Researcher: How does an antibody grip a patch made largely of small side chains and backbone? The target is a lipoyl-binding domain-containing protein from Alphaproteobacteria.

Target: MTPIVVPEGLWEDGEDAVLSSWLYGEGDAVAEGSVVAEVMVGKTSYEMTAPAAGSLRIAVSEEAEVAGGTVIGHIA

Starting Fv: VH: EVQLVESGGGLVQPGGSLRLSCAASGFTLSDYDMDWVRQAPGKGLEWVADVVRGGGLEIYNQRFKGRFTLSVDRSKNTLYLQMNSLRAEDTAVYYCARSDYSEPGLIYWGQGTLVTVSS VL: DIQMTQSPSSLSASVGDRVTITCKASQDILDFLAWYQQKPGKAPKLLIYSATSLETGVPSRFSGSGSGTDFTLTISSLQPEDFATYYCQQLLTIPFTFGQGTKVEIK

Folding the sequences together gives this model.
């Protein structure tokens, strides 16, 4: 099981960041490097990618606040 | 056969440093998530850090405030834990462990190596 | 950090007893929970992953149940080799915290 971690340093600390959408569902097969989620900070969208191939396990729901270092899901 | 062997533990003074090694055999270390877990004498388990398979991401228990650093030597199939600015509360047995593909949890464990931080 | 609280911290039991250990998470961890057994001087051994799934080679007297915040490890008929300390671990988010442990002792 491999965590999907929001990268540190993509935006300034203290800004409101929200997981805006999941592009795959629970249990879906994903490839390494696939964009699996988007995080919105103001008007900017940041793409979250799968660190490995496998089945997606979602840990953070859409509209939840996130920050650098947040684990949003896992690849199994 | 999957094996993990930790080494590099010993007695060190407060403020000192040690590098622990986890030699892996029976599998390619970078194909799996690898963890360090520690246990103070007579106490419970504490998660220390994880290197994500592929080696591109290292995640740490923030409690250690950057004093501990992971690295991998692929040619030796060995995971390292560099521990700096050691304190008495870092005294513990340090285990390296591997998860399996698709199973959350640490399935393979080494025997552990003891680190004692004392004057 | 997600706090994992085990109950009881220790218990005494006899061979053949049914033993129940609980683990409570400070927030919803879905099914991202593992159970480990540890004997003195040995590394932990994975028993249960994903809250309810029995690891290969683990005797069927061990079972896990629960989801969300409340989890249970059950030993249906305690055997001499089951006297050990048991730990839960949440695997939802970093730091991947363990419970404080439950020591199962011979009565």
């Amino acid at each position: 099981m491999t965590p999907i971690v929001v990268p540190e340093g993509l935006w300034e600390d203290g800004e409101d960041a929200v997981l805006s959408s999941w592009l795959y569902g629970e249990g879906d097969a994903v490839a390494e490097g696939s964009v699996v989620a988007e995080v919105m900070v103001g008007k900017t969208s940041y793409e979250m990618t799968a660190p490995a191939a496998g089945s997606l396990r979602i840990a953070v729901s859409e509209e939840a606040e996130v920050a650098g270092g947040t684990v949003i899901g896992h690849i199994a | 056969e999957v094996q993990l062997v930790e080494s590099g533990g010993g007695l060190v003074q407060p403020g000192g440093s040690l590098r622990l090694s986890c030699a892996a055999s029976g599998f390619t270390l970078s194909d799996y998530d690898m963890d360090w877990v520690r246990q103070a004498p007579g106490k419970g388990l504490e998660w220390v850090a994880d290197v994500v398979r592929g080696g591109g991401l290292e995640i740490y228990n923030q409690r250690f405030k950057g004093r501990f650093t992971l690295s991998v030597d692929r040619s030796k199939n060995t995971l390292y834990l560099q521990m700096n600015s050691l304190r008495a509360e870092d005294t513990a047995v340090y285990y390296c462990a591997r998860s399996d593909y698709s199973e959350p949890g640490l399935i393979y464990w080494g025997q552990g190596t003891l680190v004692t931080v004392s004057s | 950090d997600i706090q994992m609280t085990q109950s009881p911290s220790s218990l005494s039991a006899s061979v053949g007893d049914r033993v129940t250990i609980t683990c409570k998470a400070s927030q919803d961890i879905l099914d991202f929970l593992a159970w480990y057994q540890q004997k003195p001087g040995k590394a932990p051994k994975l028993l249960i992953y994903s809250a309810t799934s029995l690891e290969t080679g683990v005797p069927s007297r061990f079972s896990g149940s629960g989801s969300g915040t409340d989890f249970t490890l059950t030993i249906s008929s305690l055997q001499p080799e089951d006297f050990a300390t048991y730990y839960c671990q949440q695997l939802l988010t970093i730091p991947f915290t363990f419970g404080q442990g439950t020591k199962v002792e011979i009565k």

Modeller: All structures and binding effects here are computed rather than measured, and numbering is sequential along each chain. Initially VH Asp33 and Arg53 hydrogen-bond to target Thr2, while VL Phe32 lies against target Met1, Arg57 and His74. This design is the reference until a candidate beats it.

Researcher: I can only afford improvements. Does VH Y101L with VL L91Y and L92M qualify?

Modeller: It does; predicted binding rises greatly. In CDR-L3, both leucines bonded through their backbones to target His74. Now Tyr91 only grazes it, and Met92 pairs backbones with target Val71. VH Leu101 stays peripheral. The loop's new seating may explain the gain, though no single swap can claim it. This becomes the reference.

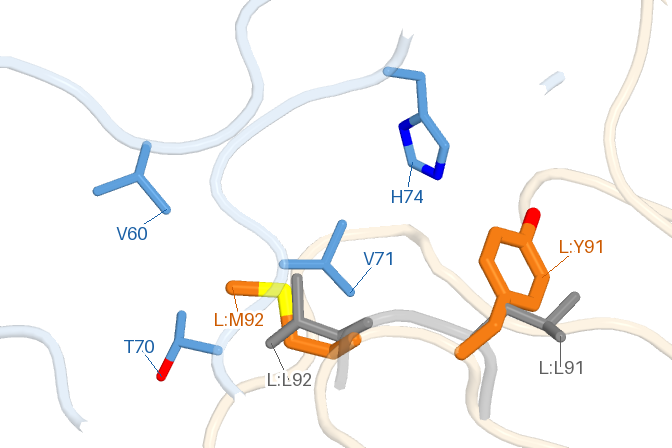
VL L92M and L91Y near target Val71 and His74, with the old binder overlaid on the new pose, old side chains gray, new ones orange and target residues blue. The close-ups each come from a single predicted structure, whose polar contacts are dashed; the text follows the consensus of the predictions, so the two can differ.

Researcher: Is binding enhanced by VL M92I and I94P?

Modeller: No, the prediction is far worse, with no reliable pose. Ile94 touched target Val5 and paired backbones with Gly69. Proline lacks an amide hydrogen and constrains the loop, so it may spoil that pairing, though Ile92 could also contribute.

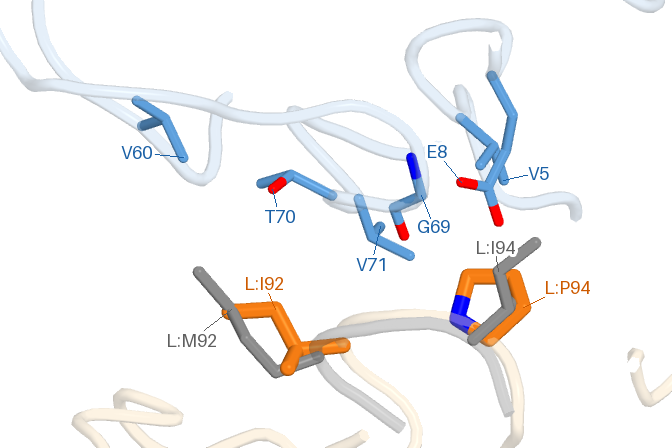
VL M92I and I94P overlaid on the earlier pose, near target Val5, Gly69 and Val71.

Researcher: Do VH D33E and L101D with VL F32R push affinity up or down?

Modeller: Sharply down, as modelled. VH Glu33 loses the bond to target Thr2, and Asp101 stays marginal. In CDR-L1, Phe32 covered target Ala59, Val71 and His74; arginine keeps only Ala59, adding a bond to its backbone. That mostly nonpolar patch probably prefers a ring.

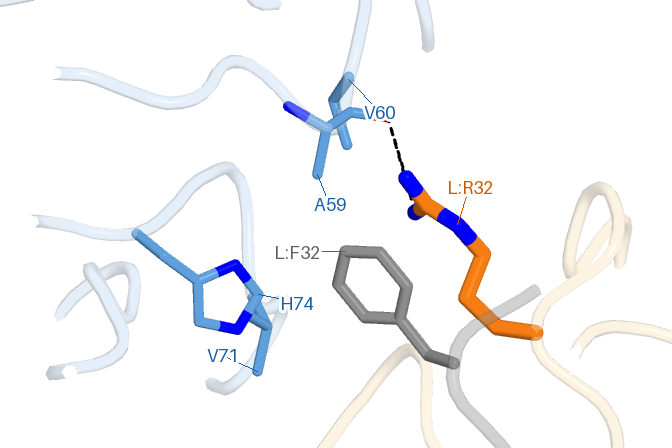
VL F32R beside target Ala59, Val71 and His74.

Researcher: Does VH R53N with VL I94S earn a place?

Modeller: No; predicted binding falls steeply, and placement becomes uncertain. From CDR-H2, Arg53 reached target Thr2, Ala52 and the Ala53 backbone. Asparagine is probably too short for that, while serine gives up Ile94's nonpolar bulk.

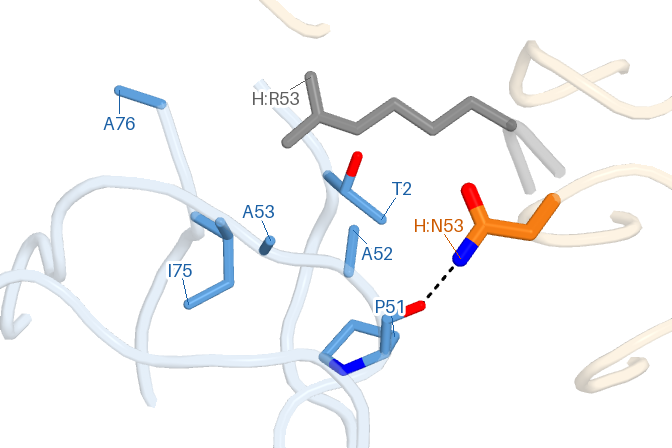
VH R53N near target Thr2, Ala52 and Ala53.

Researcher: Do VH S102A and VL M92S enhance binding?

Modeller: Yes, the prediction improves, making this the reference. VL Ser92 keeps the backbone bond to target Val71, so methionine's side chain seems dispensable. VH residue 102 still just brushes target Met1, but VH Leu101 gains a backbone bond there, and VL Leu30 meets target Ala59.

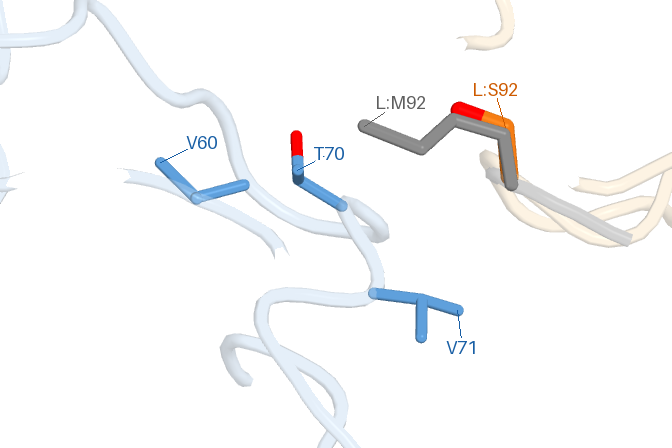
VL M92S beside target Thr70 and Val71.

Researcher: What is your view of VH R53K, S99F and P104S?

Modeller: Expected affinity drops heavily, without a dependable pose. Lysine keeps the charge but lacks arginine's broad hydrogen-bonding group. Meanwhile CDR-H3 loses Pro104, which rested on target Met1, and gains bulk at 99 nearby. Any of these could be responsible.

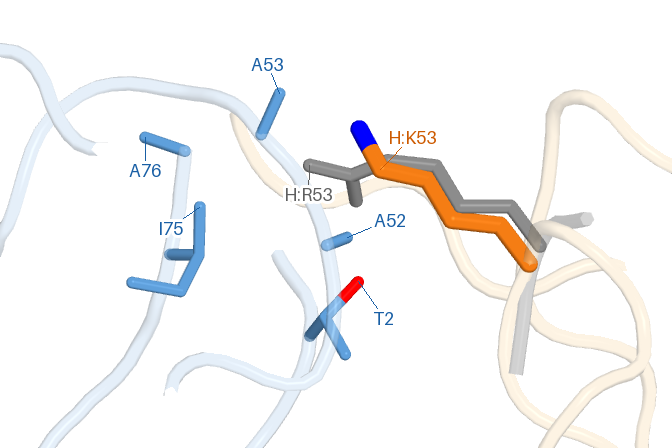
VH R53K overlaid on the earlier pose, near target Thr2 and Ala53.

Researcher: Are VH L57Q and A102S with VL T93K worth keeping?

Modeller: They are; predicted binding goes up, and the reference moves here. VL Thr93 touched target Gly69, whereas the longer lysine spans Gly69 and Thr70. That may help, but it isn't tested alone. VH residues 57 and 102 still only skim target Pro51 and Met1.

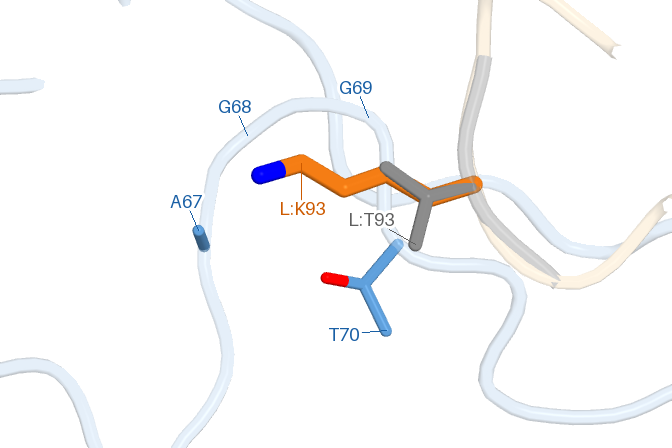
VL T93K beside target Gly69 and Thr70.

Researcher: Is binding strengthened by VH S102A with VL S92L and K93D?

Modeller: No, it is predicted to weaken greatly. VL Leu92 returns to its original contacts with target Ala59 and His74, abandoning the backbone pairing with Val71. Asp93 engages Val71 instead of Gly69 and Thr70. VH Ala102 loses touch, and VH Asp100 and Glu103 lose their backbone bonds to target Met1. Leucine at 92 seems to favor the starting arrangement.

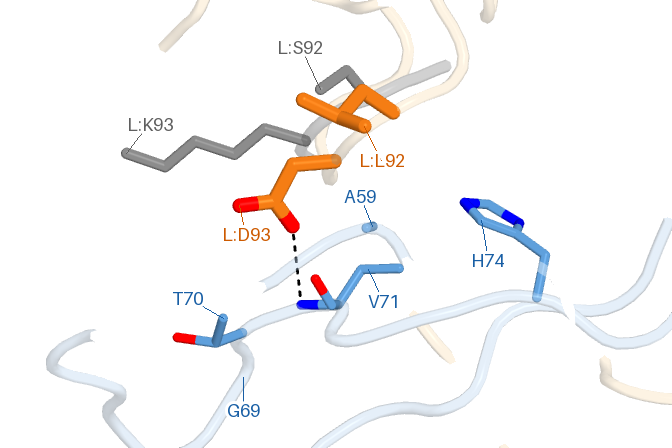
VL K93D and S92L near target Ala59, Val71 and His74, with the old binder overlaid on the new pose.

Researcher: Which way do VH R53Y and P104I move affinity?

Modeller: Far down in the prediction, with no trustworthy pose. Tyrosine probably cannot reproduce arginine's bonds to target Thr2 and Ala53, and isoleucine removes the proline ring lying against Met1.

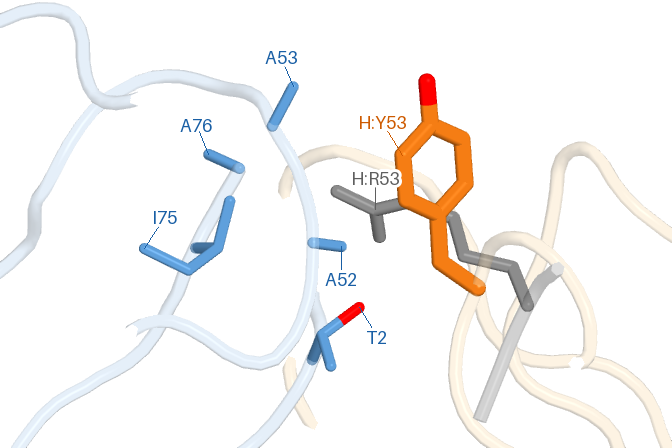
VH R53Y near target Thr2, Ala52 and Ala53.

Researcher: Do VH D33E, Q57N and S102G make the cut?

Modeller: They don't; modelled binding is much weaker. Asn57 gains a bond to the target's Pro51 backbone and Gly102 stays peripheral, but Glu33 again loses the Thr2 bond. An extra methylene in CDR-H1 plausibly misplaces the carboxylate.

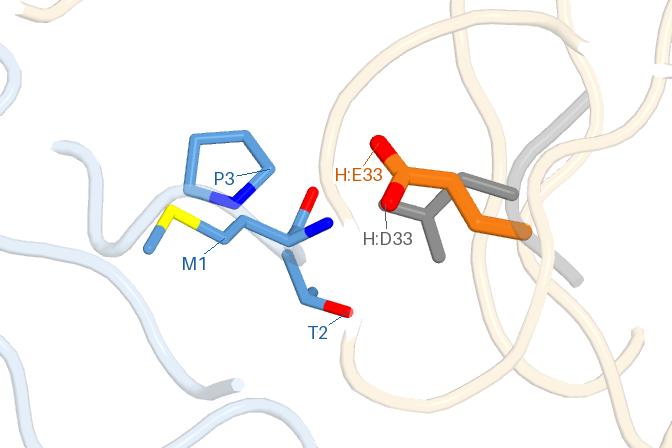
VH D33E beside target Met1, Thr2 and Pro3.

Researcher: Do VH R53S and I59F with VL Y91I improve binding?

Modeller: No, the prediction is much poorer and the pose unresolved. VH Ile59 and VL Tyr91 made only glancing contacts, so I suspect serine's inability to cover Arg53's span, though the swaps can't be separated.

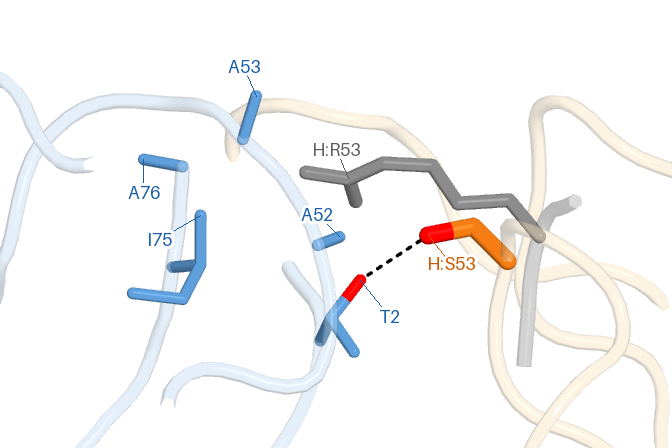
VH R53S near target Thr2, Ala52 and Ala53.

Researcher: Up or down for VH D100I and S102I?

Modeller: Down, as computed. Ile100 preserves the backbone bond to target Met1, and residue 102 still grazes it. The contacts don't explain the loss.

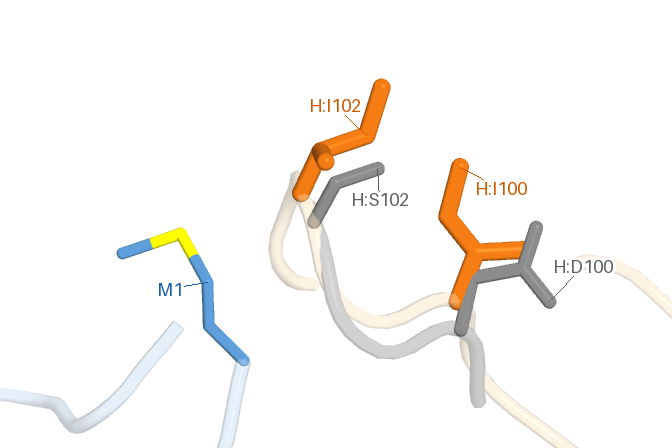
VH D100I and S102I beside target Met1.

Researcher: Would VH I59R with VL Y91D be worth the expense?

Modeller: No; predicted binding drops sharply, and the pose changes. VH Arg59 bonds to the target's Gly42 backbone, close to the like-charged Lys43, while VL Asp91 pairs backbones with Lys43. Charges seem poorly suited to positions that previously bordered target Pro3, Val5 and Val71.

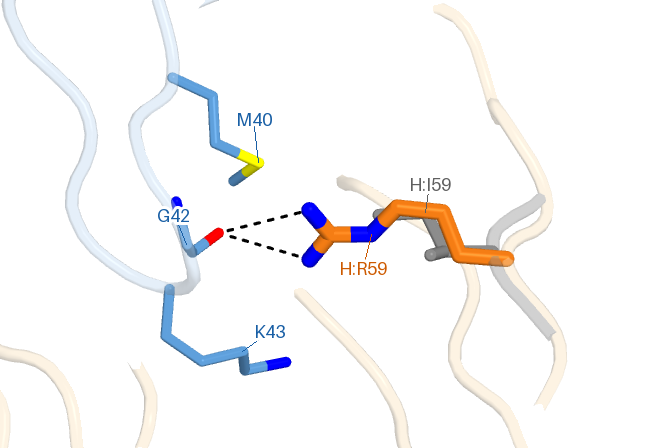
VH I59R near target Gly42 and Lys43, with the old binder overlaid on the new pose.

Researcher: Is binding enhanced by VH E103I and VL Y91L?

Modeller: No, it is predicted to be essentially unaltered, so the reference stays. VH Ile103 retains the bond to target Met1, which needs only backbone atoms. VL Leu91 skims target Val71 much as tyrosine did.

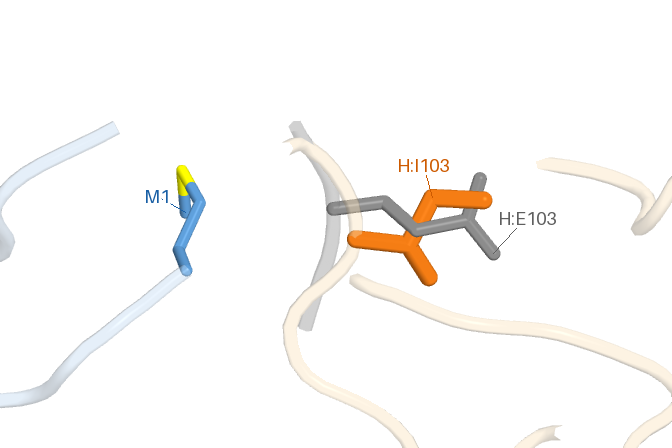
VH E103I beside target Met1.

Researcher: And the direction for VH S102H and E103F with VL F32S?

Modeller: Down, in the prediction. VH His102 stays marginal and Phe103 keeps the Met1 bond, but VL Ser32 gives up all steady contact with target Ala59, Val71 and His74. VL Tyr91 settles against His74, apparently without making up for the missing ring.

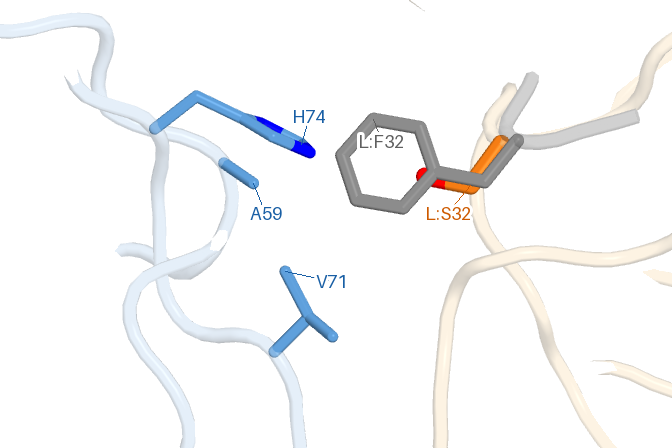
VL F32S near target Ala59, Val71 and His74.

Researcher: Which design comes out best?

Modeller: The seventh candidate, carrying VH L57Q and Y101L with VL L91Y, L92S and T93K. Its predicted binding is far better than the start's, with a confidently modelled interface.

Final Fv: VH: EVQLVESGGGLVQPGGSLRLSCAASGFTLSDYDMDWVRQAPGKGLEWVADVVRGGGQEIYNQRFKGRFTLSVDRSKNTLYLQMNSLRAEDTAVYYCARSDLSEPGLIYWGQGTLVTVSS VL: DIQMTQSPSSLSASVGDRVTITCKASQDILDFLAWYQQKPGKAPKLLIYSATSLETGVPSRFSGSGSGTDFTLTISSLQPEDFATYYCQQYSKIPFTFGQGTKVEIK

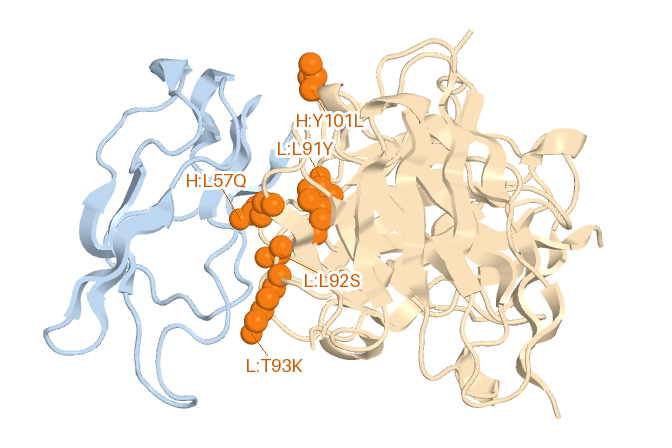
The final complex, with the target pale blue, the binder pale orange and side chains that differ from the start as orange spheres.

Researcher: So what does this target want?

Modeller: The predictions favor backbone pairing in two places: CDR-H3 with target Met1, and VL residues 92 and 94 with target Val71 and Gly69. They favor serine at VL 92, a long lysine at 93, nonpolar isoleucine at 94, and aromatic VL Phe32 over target Ala59, Val71 and His74. In VH, they favor short Asp33 and long Arg53 bonding to target Thr2, with Pro104 against Met1. VH 103 and VL 91 tolerate some change.

They discourage lengthening VH Asp33, replacing VH Arg53 or VL Phe32, putting leucine at VL 92 or proline at 94, and placing charges at VH 59 and VL 91. Since swaps always come in groups, each preference remains an inference.